Biochemist: The binder covers a patch of bacterial acylphosphatase where two helices and the neighboring loops present aromatic side chains among charged ones.

The target sequence is: MVILKAKIYGKVQGVWFRKYTYDFAKCIGLVGIVKNLEDGSVLAKVSGRDDKLEQFKEFLVKGSPDSRVDKIDYSWQDSSTEYLTFEIES

The starting design, a helical minibinder of 79 residues, is: SAEARRLARLRRLAQRLVRQIDGDFSESYETVMRRLRRDGVVITIPAFHVIKEVVHRYSRAKRRAAGIDTDEDAYLAAQ

Modelled complex:
Amino acid sequence: MVILKAKIYGKVQGVWFRKYTYDFAKCIGLVGIVKNLEDGSVLAKVSGRDDKLEQFKEFLVKGSPDSRVDKIDYSWQDSSTEYLTFEIES
Amino acid sequence: SAEARRLARLRRLAQRLVRQIDGDFSESYETVMRRLRRDGVVITIPAFHVIKEVVHRYSRAKRRAAGIDTDEDAYLAAQ
Repeated sequence: MVILKAKIYGKVQGVWFRKYTYDFAKCIGLVGIVKNLEDGSVLAKVSGRDDKLEQFKEFLVKGSPDSRVDKIDYSWQDSSTEYLTFEIES
Repeated sequence: SAEARRLARLRRLAQRLVRQIDGDFSESYETVMRRLRRDGVVITIPAFHVIKEVVHRYSRAKRRAAGIDTDEDAYLAAQ
């Protein structure tokens, strides 16, 4: 499974970013995870149709209403693991 | 503009729906989204934010009235 990995930097923890990301991903039919990292960033791993992944990138730039997204690092990974749903990880 | 009118109408509809549902955050959001999709509403990114803001504000106000206003981490841990 080809996975889009996004590491999101800025004011992105404690501002409901993960909940907005979860709800948006479910809304457009993407699978994967979103979680807070110890360095204060957010990590998202997401898979789905290419057109939906482009919408997801557009969403991440805006984020949640109280967030400030300063930078996003994207990478692709090829994984034998398949996500079946989208989840918030601890 | 036509987009602004659509978003304003959508906001009012979402506001009515969340009051009718009177559920928690997740229940209200999923029910509103299901209802709108069933009715053929296309959920664009601006539409998503309008609906999400309405649901979030209602759910927060309801939690505050019940004395259980919690931050994001506490809310997610309880799910």

How do the two fit together?

Structural biologist: Every structure and every verdict on binding here is computed, not measured. The binder's third helix lays I45, F48 and H49 across the target's Y20, F24 and F59. Its second helix meets target D23 and C27, and its fourth reaches the target's G14 to W16 loop and R18.

Biochemist: Binder R37 rests against target C27 and hydrogen-bonds to its backbone. What does R37M do?

Structural biologist: Predicted affinity is lower than for the start, and the model cannot place the binder reliably. Methionine is long and flexible but its side chain cannot donate that hydrogen bond, which may be the cost.

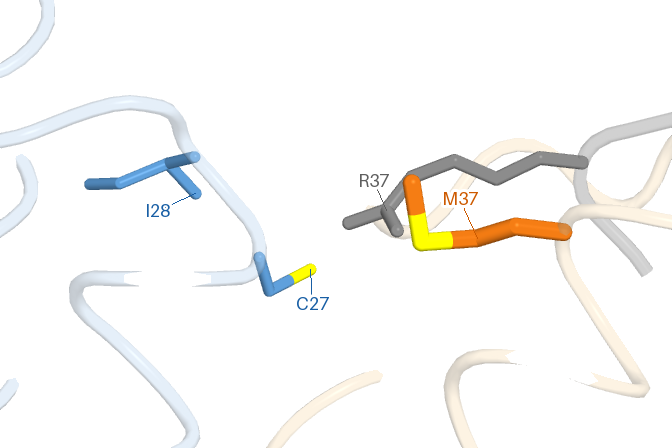
R37M beside target C27 and I28, with the old side chain gray, the new one orange and target residues blue. These views use one predicted model apiece and draw its polar contacts as dashes; a bond that most other predictions lack is treated as absent in the text.

Biochemist: And R37W, at the same contact with target C27?

Structural biologist: It also underperforms in silico, again without a dependable pose. A rigid ring probably cannot reproduce arginine's reach to the backbone.

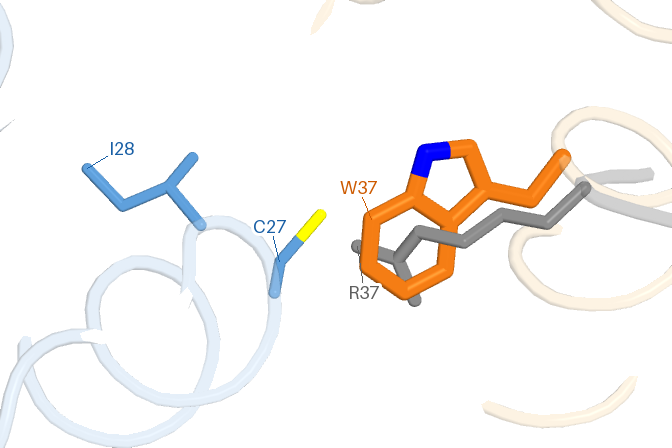
R37W beside target C27 and I28.

Biochemist: Binder H49, on the third helix, touches target Y20, F59 and K62. What about H49A?

Structural biologist: That design is expected to be a weaker binder. Its placement is uncertain, but a methyl group presumably leaves empty much of the space the ring fills. The start remains the parent sequence.

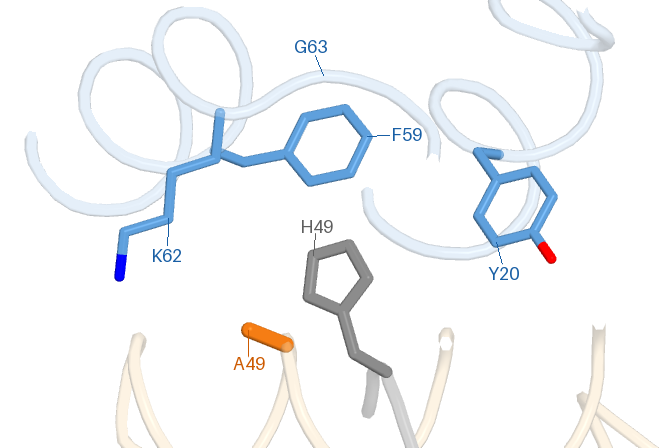
H49A with target Y20, F59 and K62.

Biochemist: Farther along that helix, H56 lies against target W16. How does H56V fare?

Structural biologist: It comes out far ahead in the prediction and becomes the parent sequence. Valine still touches W16, but the binder shifts. Binder L76 now meets target W16 and K19, and binder Q79 forms a backbone-to-backbone hydrogen bond with W16, while binder E72 loses its bonds to the target loop's backbone. The gain may owe as much to this repositioning as to valine's compact, nonpolar shape.

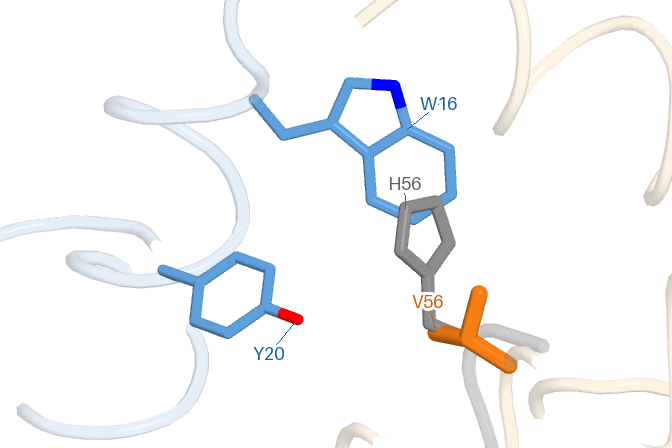
H56V with target W16 and Y20.

Biochemist: In this parent, L76 on the fourth helix touches target W16 and K19 and has a backbone hydrogen bond to W16. What happens with L76N?

Structural biologist: Predicted affinity is much lower, and no trustworthy pose emerges. Asparagine is similar in size but polar, so leucine's greasy contact with the tryptophan ring and lysine stem probably matters here.

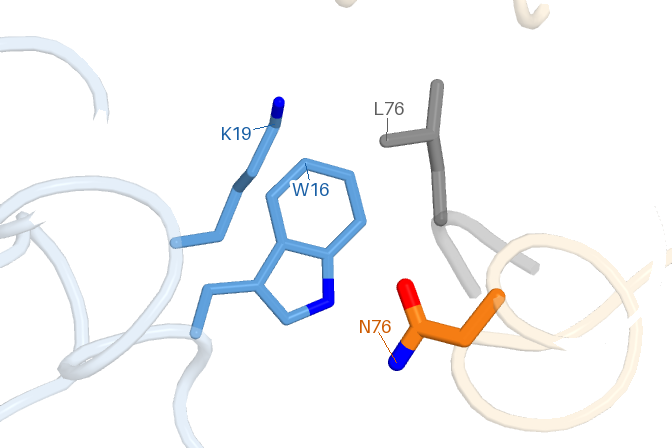
L76N laid onto the earlier design's pose, with target W16 and K19.

Biochemist: Binder K52, on the third helix, leans on target Y20 and forms a salt bridge with target D23. What does K52E give?

Structural biologist: A design less likely to bind, by the model. Glutamate touches both residues, but puts a negative charge beside D23, a likely source of repulsion. The binder shifts, and although its E72 regains hydrogen bonds to the target loop, its M33, R37 and I43 lose their packing against target C27.

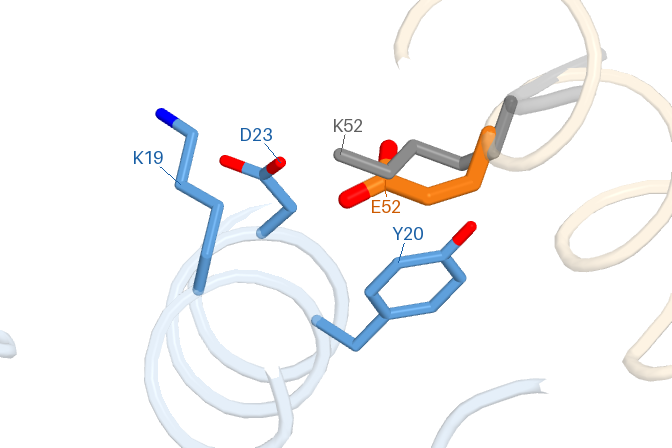
K52E with target K19, Y20 and D23.

Biochemist: On the binder's second helix, Y29 sits against target D23. How about Y29L?

Structural biologist: It falls far behind in the prediction. There is no reliable pose to explain why, though leucine may lack the reach and flat face that tyrosine offers this edge of the site.

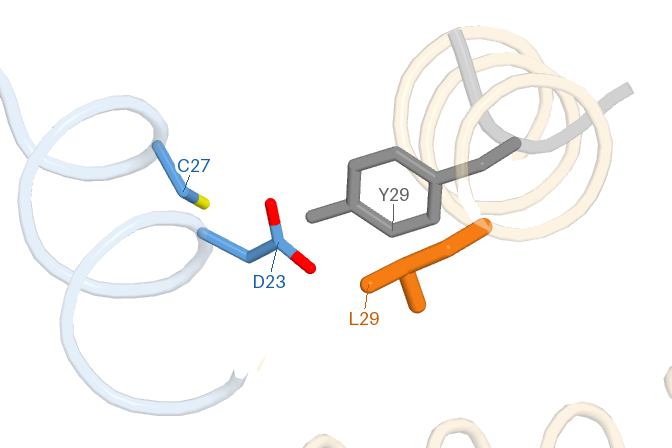
Y29L with target D23 and C27.

Biochemist: Suppose R37M and K52M come together, replacing the arginine at target C27 and the lysine at target Y20 and D23.

Structural biologist: The pair underperforms the parent in silico. The binder moves, M37 has no consistent partner, and M52 turns to target F24 and F59. Binder F48 loses target D23, and binder H49 loses target Y20. Giving up two polar anchors may outweigh the contacts gained, but the blame cannot be divided between the edits.

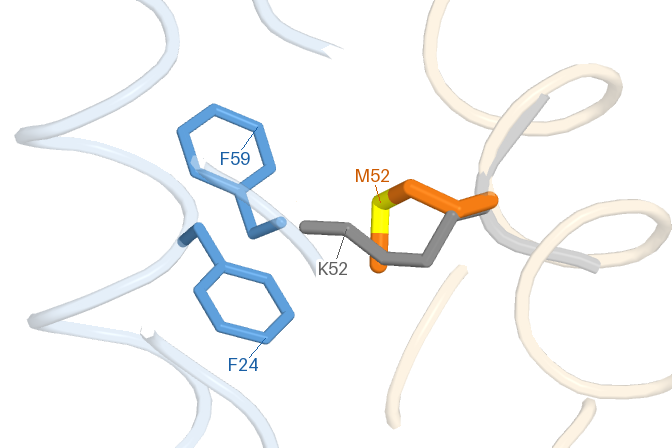
K52M with target F24 and F59, the old binder laid onto the new pose.

Biochemist: What about K52W alone, replacing that lysine's contact with target Y20 and its salt bridge to D23?

Structural biologist: It is expected to be a much stronger binder, and joins H56V in the parent sequence. Tryptophan spreads across target K19, Y20, D23 and P65 and hydrogen-bonds to D23. In the shifted pose, binder H49 hydrogen-bonds to target Y20 and reaches P65, while binder M33, R37 and I43 give up packing against target C27. The indole probably suits this spot because it buries a broad surface while still offering the aspartate a donor.

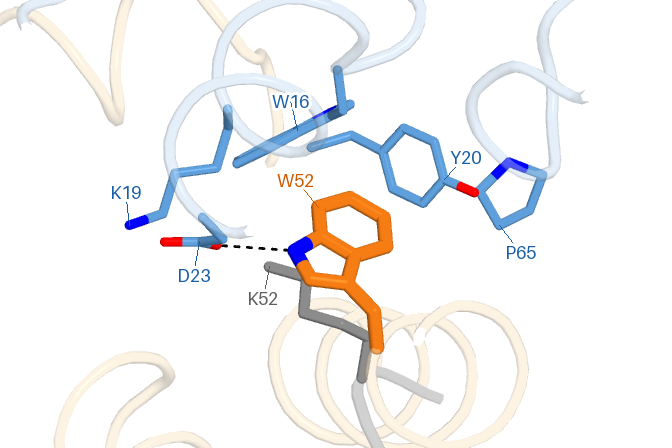
K52W with target W16, K19, Y20, D23 and P65.

Biochemist: So binder H49 now bonds to target Y20 and touches K62 and P65. What does H49E do?

Structural biologist: Predicted affinity is lower. Glutamate makes a salt bridge with target K62 but loses Y20 and P65. An exposed ion pair competes with water, so it may be poor payment for those contacts.

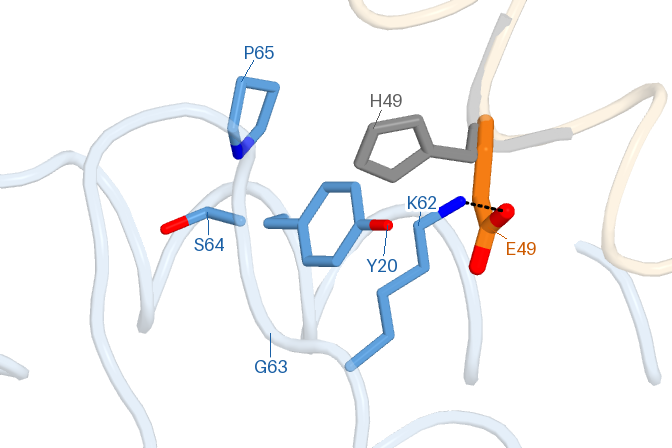
H49E with target Y20, K62 and P65.

Biochemist: On the third helix, binder E53 touches target P65, and binder V56 touches target W16. How does E53T with V56H compare?

Structural biologist: That design outperforms the parent in silico, and both edits carry forward, restoring the original histidine. Each position keeps its partner, while binder F48 loses target C27 and binder R60 loses target W16, so the contacts do not explain the gain. Neither edit can take the credit alone, and valine's earlier advantage may depend on the surrounding sequence.

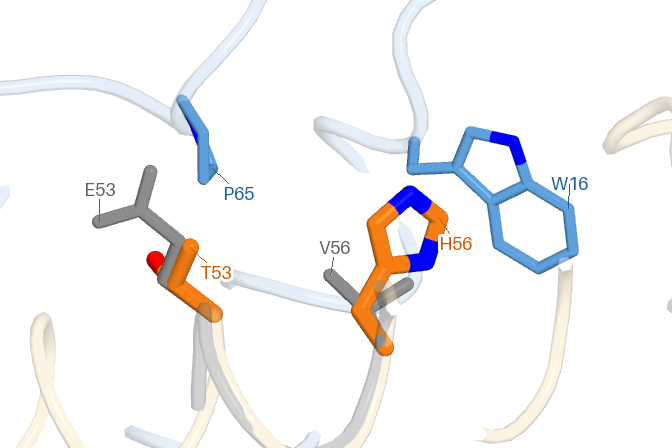
E53T and V56H with target W16 and P65.

Biochemist: Binder F25, on the second helix, now lies against target W16 and K19. What about F25L?

Structural biologist: It comes out behind in the prediction. Leucine keeps K19 but loses W16, suggesting that the larger ring is needed to span both.

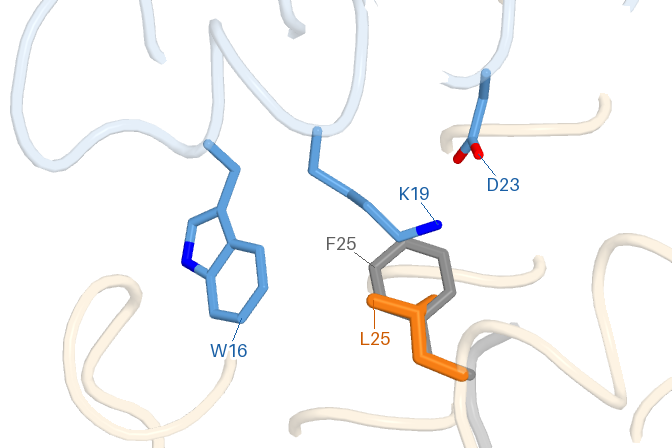
F25L with target W16, K19 and D23.

Biochemist: And F25I, in place of the same ring at target W16 and K19?

Structural biologist: This too is expected to bind more weakly than the parent. Isoleucine makes no lasting contact with the target, although binder F48 regains target C27. Insufficient reach is again the likely cause.

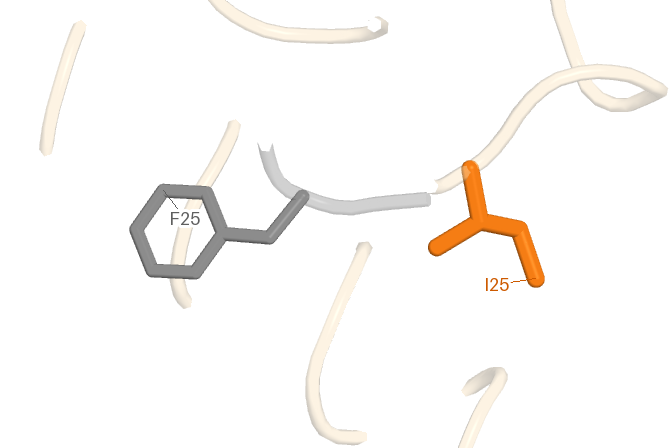
F25I, with the old binder laid onto the new pose.

Biochemist: Binder H49 contacts target Y20, K62 and P65, while binder W52 contacts target W16, K19, Y20, D23 and P65. What follows from H49S with W52R?

Structural biologist: The design is far less likely to bind, by the model, which finds no convincing placement. Arginine could in principle pair with target D23, but removing both rings probably strips much of the packing around Y20. Their separate effects are unknown.

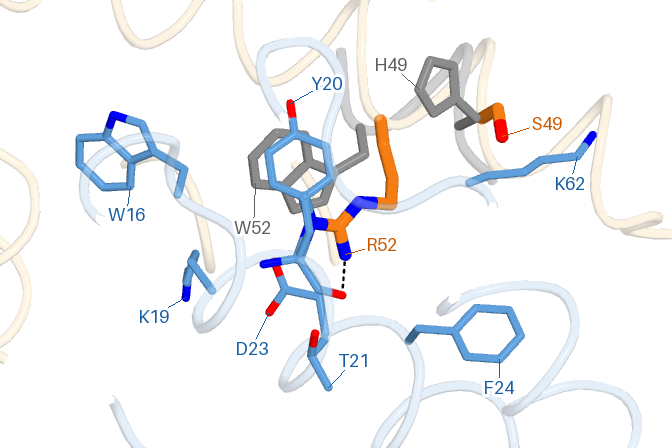
H49S and W52R with target residues including W16, Y20, D23 and K62.

Biochemist: What if H49L alone replaces the histidine, with its hydrogen bond to target Y20 and its contacts at K62 and P65?

Structural biologist: Predicted affinity is about unchanged, so the parent sequence stays. Leucine touches target Y20 and K62 without the hydrogen bond, and contacts appear elsewhere, including binder M33 with target C27. Alongside the alanine and glutamate results, this suggests that filling the space against Y20 matters more than the bond itself.

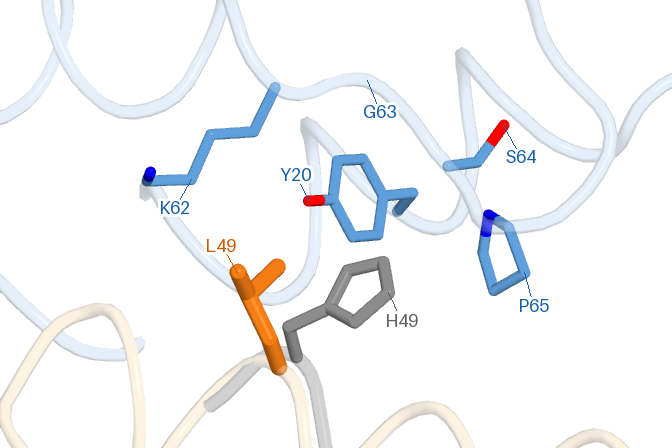
H49L with target Y20, K62 and P65.

Biochemist: Binder S26, on the second helix, hydrogen-bonds to target K19. How does S26N do?

Structural biologist: It comes out roughly level in the prediction and is not carried forward. Asparagine also bonds to K19, so either small polar side chain seems to serve.

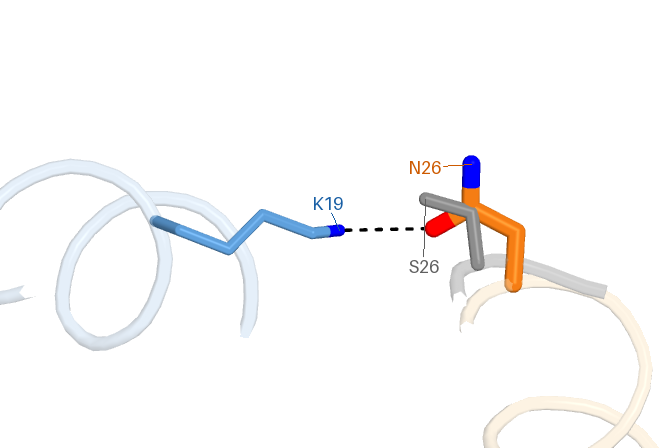
S26N with target K19.

Biochemist: Which design ranks highest overall?

Structural biologist: The one that differs from the start by K52W and E53T. Its predicted affinity is far higher than the start's, and its interface is modelled with confidence.

Its sequence is: SAEARRLARLRRLAQRLVRQIDGDFSESYETVMRRLRRDGVVITIPAFHVIWTVVHRYSRAKRRAAGIDTDEDAYLAAQ

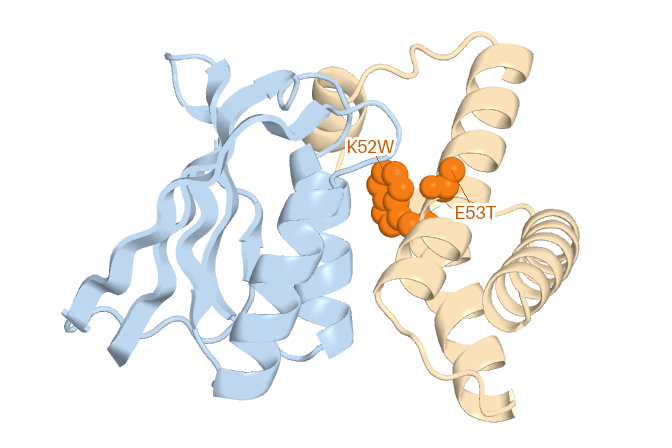
The whole final complex, with the target pale blue, the binder pale orange and the K52W and E53T side chains as orange spheres.

Biochemist: What does this target want from a binder?

Structural biologist: The predictions favor a third helix that covers the target's aromatic patch. At binder position 52 they favor tryptophan, which combines broad packing with a hydrogen bond to target D23. Position 49 takes histidine or leucine against target Y20 and K62. T53 and H56 are favored as a pair, though valine at 56 is much preferred in the starting context.

Around that core, they favor binder F25 across target W16 and K19, and serine or asparagine at 26. Earlier poses also favor binder Y29 beside target D23, R37 at the target's C27 backbone, and a nonpolar L76, which ends up against target I88. Binder I45 and F48 cover target F24 and F59, binder E72 and D73 pair with target R18, and binder R60 pairs with target D66, although no edit tests these.

The predictions disfavor glutamate at 49 or 52, alanine at 49, aliphatic replacements for the rings at 25 and 29, hydrophobic replacements for R37, and asparagine at 76.